Scientist: The target is a PRD domain protein from Clostridia: MDINNRIKILYDGGVIDGKVRDLALKTAAWLSQMGINVEDEKGNMFITHLAMSFQRIKDGNTVEALEDFIIDELQNNKNYPKAQDFIDFIEKEGKIKLPESEKGYILLHICSLMEKEC

The starting minibinder is: MNKDLTREEVKEIQKTLTSKERLEFSFALSIYLDAKELERKYGGSEGVREIIKEMYEFAESVQ

Colleague: No experimental data stand behind these structures or binding outcomes; all are predictions.

Scientist: Are K11Y and L23F, in the binder's first and second helices, likely to make it stickier?

Colleague: No, likely unchanged, so the starting design remains the running best. Tyr11 keeps lysine's contact with target Phe69 and adds Glu67. Phe23 leaves target Cys111, Ser112 and Glu115 for Glu73 and Leu74. The rings seem mostly to trade contacts.

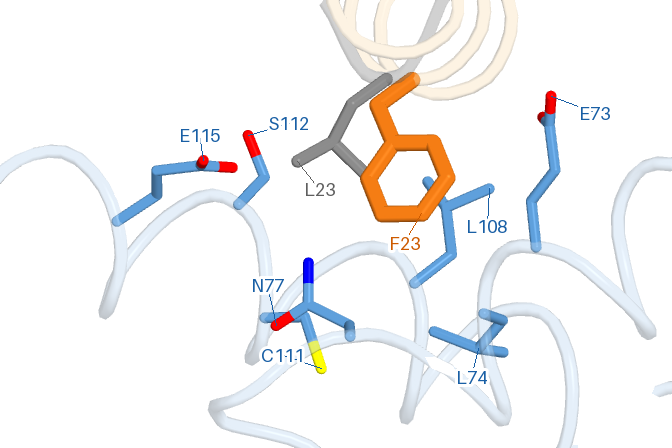
L23F near target Glu73, Leu74 and Cys111, with the old side chain gray, the new one orange and target residues blue. Only one of the repeated predictions is pictured each time, with dashes for its possible hydrogen bonds; the text goes by what most predictions agree on, which may be fewer bonds.

Scientist: Do S19P and F27V in helix 2, with M55Q in helix 3, leave binding unchanged?

Colleague: No, predicted binding rises, making this the running best. Pro19 rests against target Glu73, replacing serine's hydrogen bond. Val27 fits against target Leu108 and His109, whereas phenylalanine stretched to Lys42 and Met45. Gln55 gives up target Thr48 but hydrogen-bonds to Arg6. Less bulk at 27 may help, though no swap is isolated.

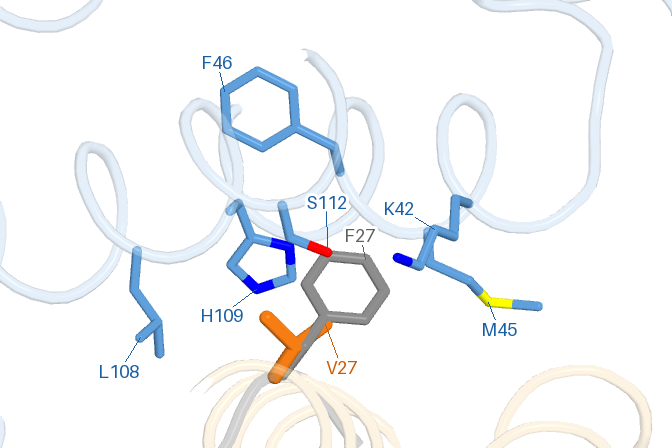
F27V near target Met45, Leu108 and His109.

Scientist: Does a variant with L23N, S26L, the loop swap S45D and the reversal Q55M outperform the running best?

Colleague: It is predicted to, and all four carry forward. Leu26 extends serine's contact with target Leu108 to Ile70, plausibly covering more hydrophobic surface. Asn23 loses target Ser112 and Glu115 but hydrogen-bonds to Leu108's backbone. Met55 regains target Thr48, while position 45 still only grazes Gly13. Binder Asp34 also gains a salt bridge to target Arg56.

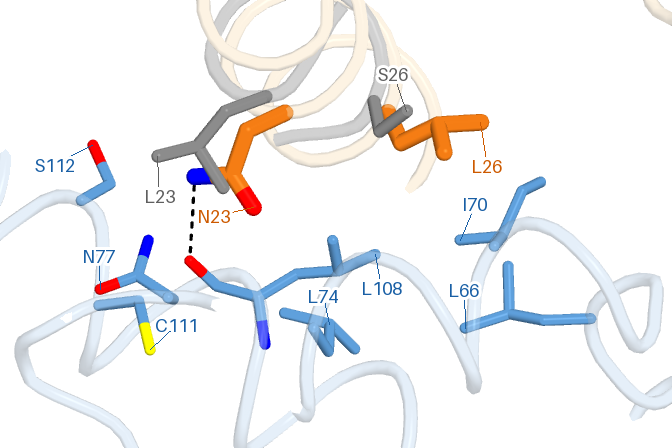
L23N and S26L near target Ile70 and Leu108.

Scientist: What verdict would you give Q14N in helix 1, together with V27L, L38I and D45E?

Colleague: Neutral; computed binding is flat, so none is kept. The shorter Asn14 loses a hydrogen bond to target Glu67 and touches Ile70. Leu27 adds target Ser112, Ile38 covers Val15 and Met52 as leucine did, and Glu45 has no steady partner. Small gains and losses may cancel.

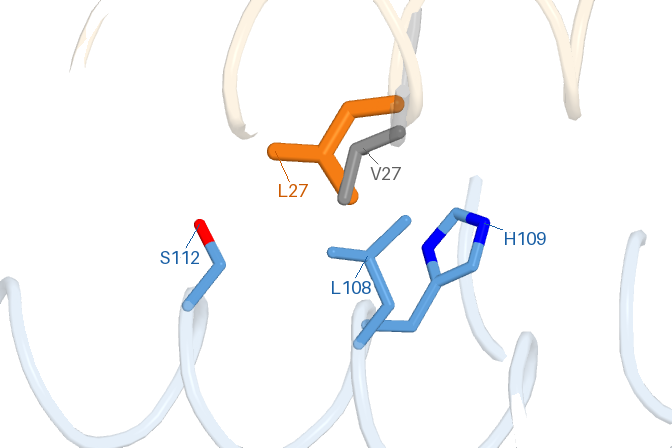
V27L beside target Leu108, His109 and Ser112.

Scientist: Are K3M, near the binder's N-terminus, and L33Q, in helix 2, likely to make it stickier?

Colleague: Yes, likely stickier, and this becomes the running best. Neither position steadily touches the target before or after, and binder Arg7 even loses some packing against target Glu64. The contacts don't explain the gain.

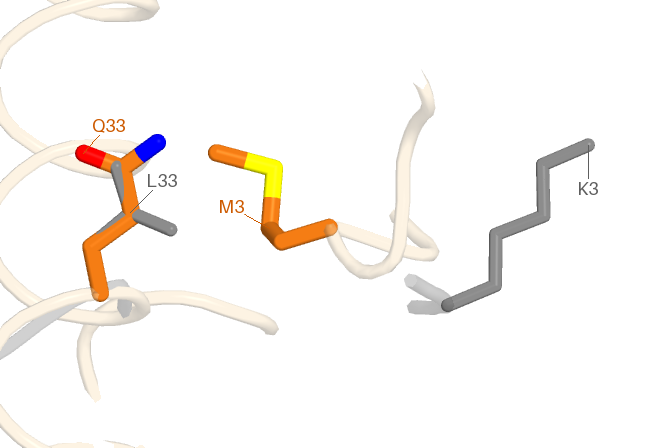
K3M and L33Q, with the old binder laid onto the new pose and no target residue close enough to draw.

Scientist: Do S30Q and I31M, midway along helix 2, leave binding unchanged?

Colleague: No, modelled binding falls, and both are dropped. Gln30 keeps serine's hydrogen bond to target His109 and adds one to His49. But Met31 holds only target Met45, losing His109, and binder Asp34's bridge to target Arg56 disappears. Longer side chains may fit poorly around these histidines.

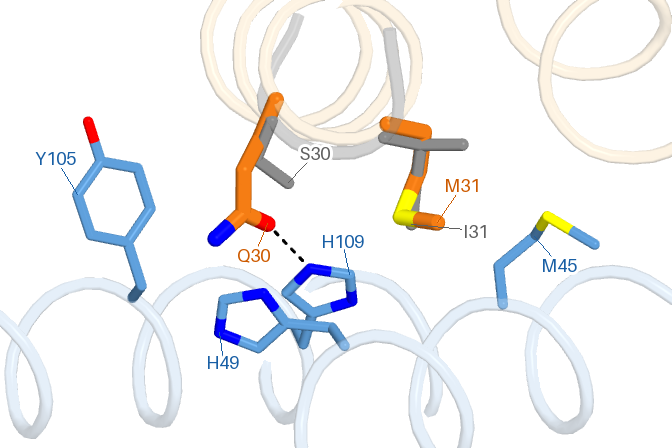
S30Q and I31M among target Met45, His49, Tyr105 and His109.

Scientist: Does the R22L, D34W and E54L variant outperform the running best?

Colleague: No, it is predicted to underperform by a wide margin and is discarded. Each swap removes a salt bridge: binder 22 to target Glu73 and 34 to Arg56 from helix 2, and 54 to Arg6 from helix 3. Trp34 packs broadly, reaching target Val63, but hydrophobic contact apparently cannot replace this set of charge pairs.

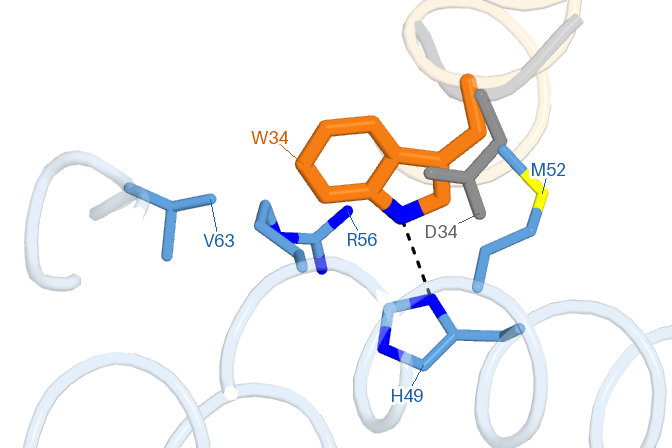
D34W among target His49, Met52, Arg56 and Val63.

Scientist: What is your verdict on Q14L, P19S, N23L and V27F?

Colleague: Unfavourable; expected binding goes down, so the running best stands. Leu14 exchanges the hydrogen bond to target Glu67 for contact with Phe69, and Ser19 still touches Glu73. Leu23 and Phe27 spread across more target surface, including Cys111 and Met45 respectively, yet binder Asp34 loses its bridge. The extra bulk may disturb how helix 2 sits.

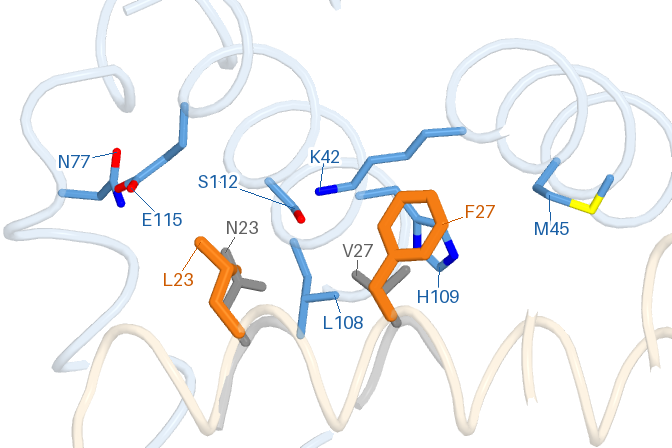
V27F and N23L near target Met45, His109 and Ser112.

Scientist: Are K20E, N23L, L26S and V27F, all in helix 2, likely to make the binder stickier?

Colleague: No, likely less sticky, and they are set aside. Glu20 loses lysine's faint contact with target Glu115, and Ser26 cannot reach Ile70. Leu23 and Phe27 again touch more of the target, and again binder Asp34's bridge goes, fitting the same suspicion about bulk.

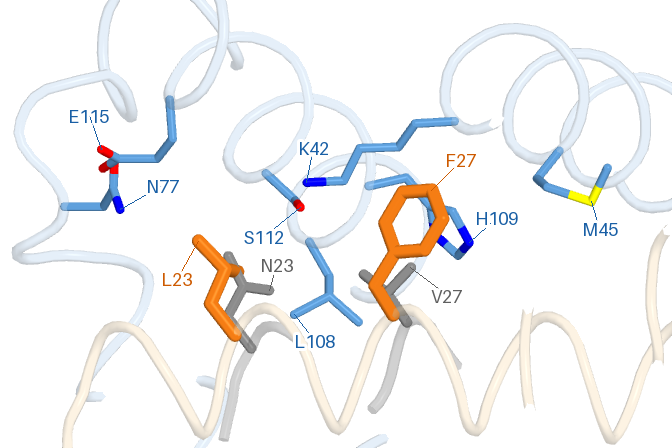
V27F and N23L near target Lys42, Leu108 and Ser112.

Scientist: Do E24L and L38M, also in helix 2, leave binding unchanged?

Colleague: Yes, about unchanged in the prediction, so neither is adopted. Met38 covers target Val15 and Met52 just as leucine did. Leu24 forfeits a salt bridge to target Lys42 and a hydrogen bond to Ser112, suggesting those are dispensable, or offset by new packing elsewhere.

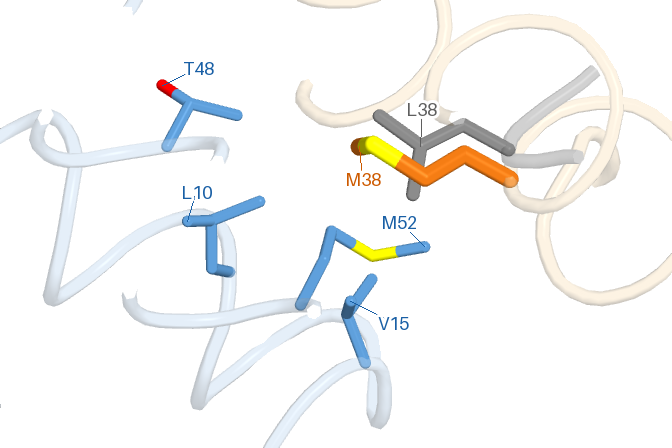
L38M near target Val15 and Met52.

Scientist: Does Q14A with N23L and Y42H, late in helix 2, outperform the running best?

Colleague: No, predicted performance is on par, and the running best stays. Ala14 loses the bond to target Glu67, His42 keeps Val15 but not Gly14, and Leu23 adds Cys111 and Ser112. Leucine at 23 is tolerated here, which shifts suspicion for the earlier declines toward Phe27.

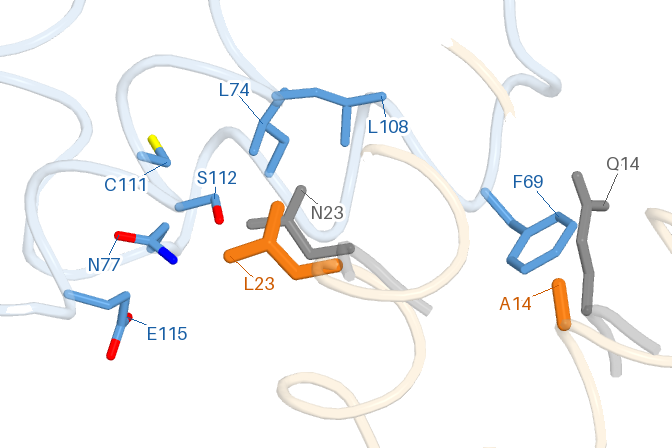
N23L and Q14A near target Phe69, Leu108, Cys111 and Ser112.

Scientist: How would you judge V27L together with V48Y in helix 3?

Colleague: Unfavourable; modelled binding drops, and neither is kept. Where valine made only glancing contact, Tyr48 presses against target Ile9, Leu10 and Val15 and hydrogen-bonds to Gly13's backbone. Meanwhile Leu27 loses target Leu108, and binder Leu26 loses both Ile70 and Leu108. Since Leu27 was tolerated before, the tyrosine may be levering helix 2 away.

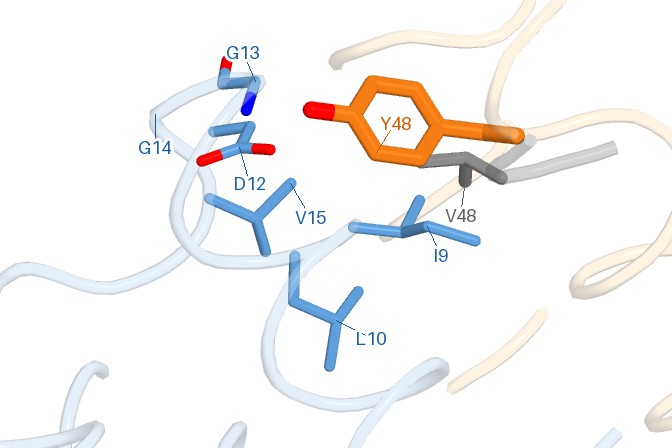
V48Y near target Ile9, Leu10, Gly13 and Val15.

Scientist: Are R22A, N23S, L26Q and D45L likely to make the binder stickier?

Colleague: No, likely less sticky, so the running best holds. Ala22 loses the salt bridge to target Glu73 and the packing on Phe69. Ser23 only brushes target Leu108, and polar Gln26 swaps Ile70 for Leu66. Leu45 settles against target Gly13, apparently too little to repay the thinner hydrophobic cover.

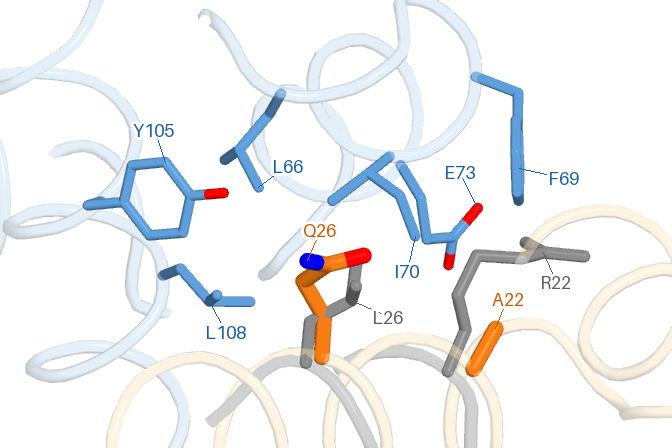
L26Q and R22A near target Phe69, Ile70, Glu73 and Leu108.

Scientist: Does Q14L, with M55S and F58Y in helix 3, leave binding unchanged?

Colleague: Yes, computed binding is about level, and the variant is not carried forward. Leu14 again trades target Glu67 for Phe69. Ser55 loses most of methionine's contact with target Met45 and Thr48, while Tyr58 keeps phenylalanine's partners. Binder Asp34's bridge goes here too, so losing it need not mean a decline.

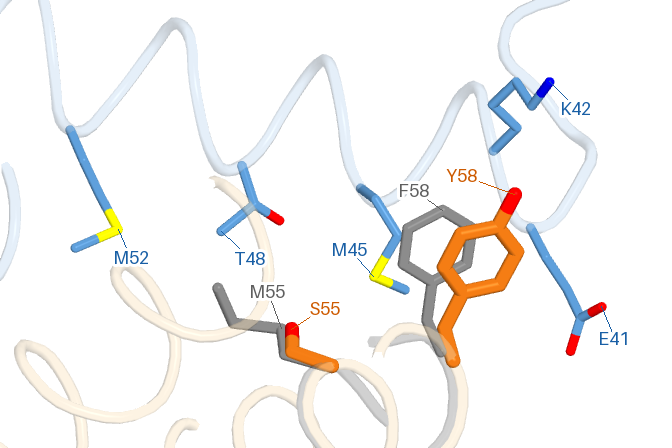
F58Y and M55S near target Glu41, Lys42, Met45 and Thr48.

Scientist: Does R7Q in helix 1, paired with E54Q, outperform the running best?

Colleague: No, they are predicted to be on par, so the running best remains. Both salt bridges become hydrogen bonds to the same target partners: Gln7 to Glu64 and Gln54 to Arg6. A neutral polar group seems sufficient, so the steep fall with R22L, D34W and E54L probably wasn't just about the charge at 54.

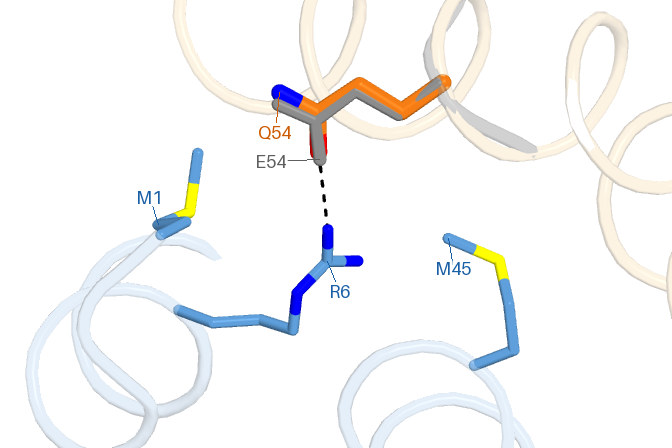
E54Q near target Met1, Arg6 and Met45.

Scientist: What verdict would you give R7H, K20R, I31H and Y42S?

Colleague: Unfavourable; predicted binding declines, and all are left behind. His7 loses the bridge to target Glu64, Arg20 finds no partner, and Ser42 abandons Gly14 and Val15. His31 keeps target Met45 and His109 but is more polar than isoleucine. Binder Leu26 also slips off target Leu108, so weaker hydrophobic packing is a plausible cause.

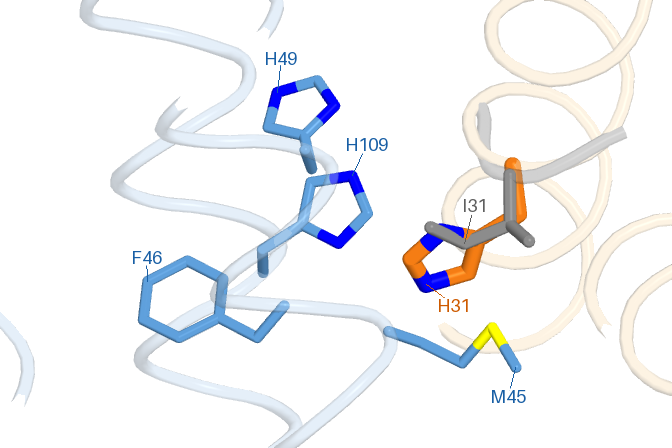
I31H near target Met45, His49 and His109.

Scientist: Are Q14F, V27F and D45N likely to make the binder stickier?

Colleague: No, likely less sticky, leaving the running best in place. Phe14 trades the bond to target Glu67 for Phe69 and Glu73, while Asn45 still skims Gly13. Phe27 again reaches target Lys42 and Met45, as binder Pro19, Arg22 and Asn23 lose packing. Every variant restoring Phe27 fares worse, suggesting crowding, although it never changes alone.

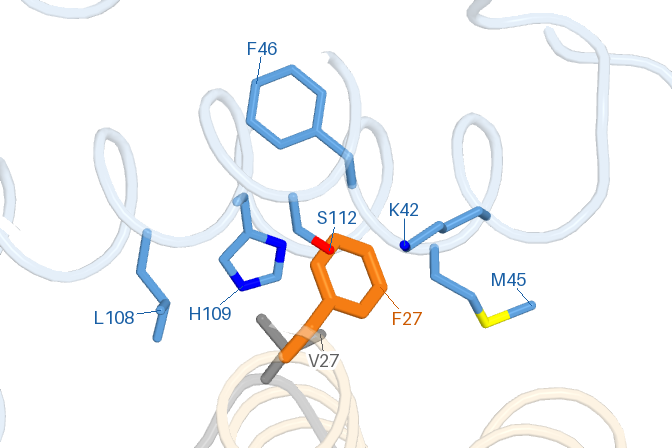
V27F near target Lys42, Met45, His109 and Ser112.

Scientist: Which design is best overall, and what does this target want?

Colleague: The best carries K3M, S19P, L23N, S26L, F27V, L33Q and S45D, and is predicted to bind far better than the start, with a confidently modelled interface: MNMDLTREEVKEIQKTLTPKERNEFLVALSIYQDAKELERKYGGDEGVREIIKEMYEFAESVQ

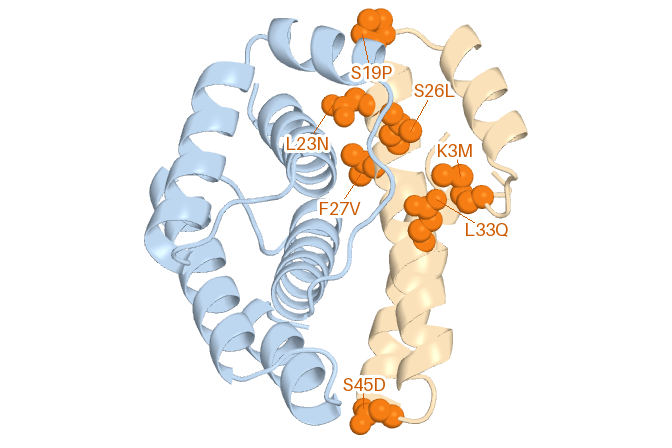
The final complex, with the target pale blue, the binder pale orange and side chains that differ from the start as orange spheres.

Colleague: The predictions favour a snug helix 2. It wants leucine at 26 against target Ile70 and Leu108, a compact valine at 27 and serine at 30 beside His109, and isoleucine at 31 against Met45. Binder Arg22 and Asp34 supply charges complementary to target Glu73 and Arg56. A hydrophobic residue at 38 and a ring at 42 cover target Val15, while an aromatic at 58 lies over Met45. Binder positions 7 and 54 accept glutamine, and 14, 23, 24 and 55 show some latitude.

Because swaps come in groups, these preferences are inferences. The predictions argue against aromatic bulk at 27 or 48, lengthening 30 and 31 together, making 26 polar, and replacing the charges at 22, 34 and 54 all at once with hydrophobic side chains.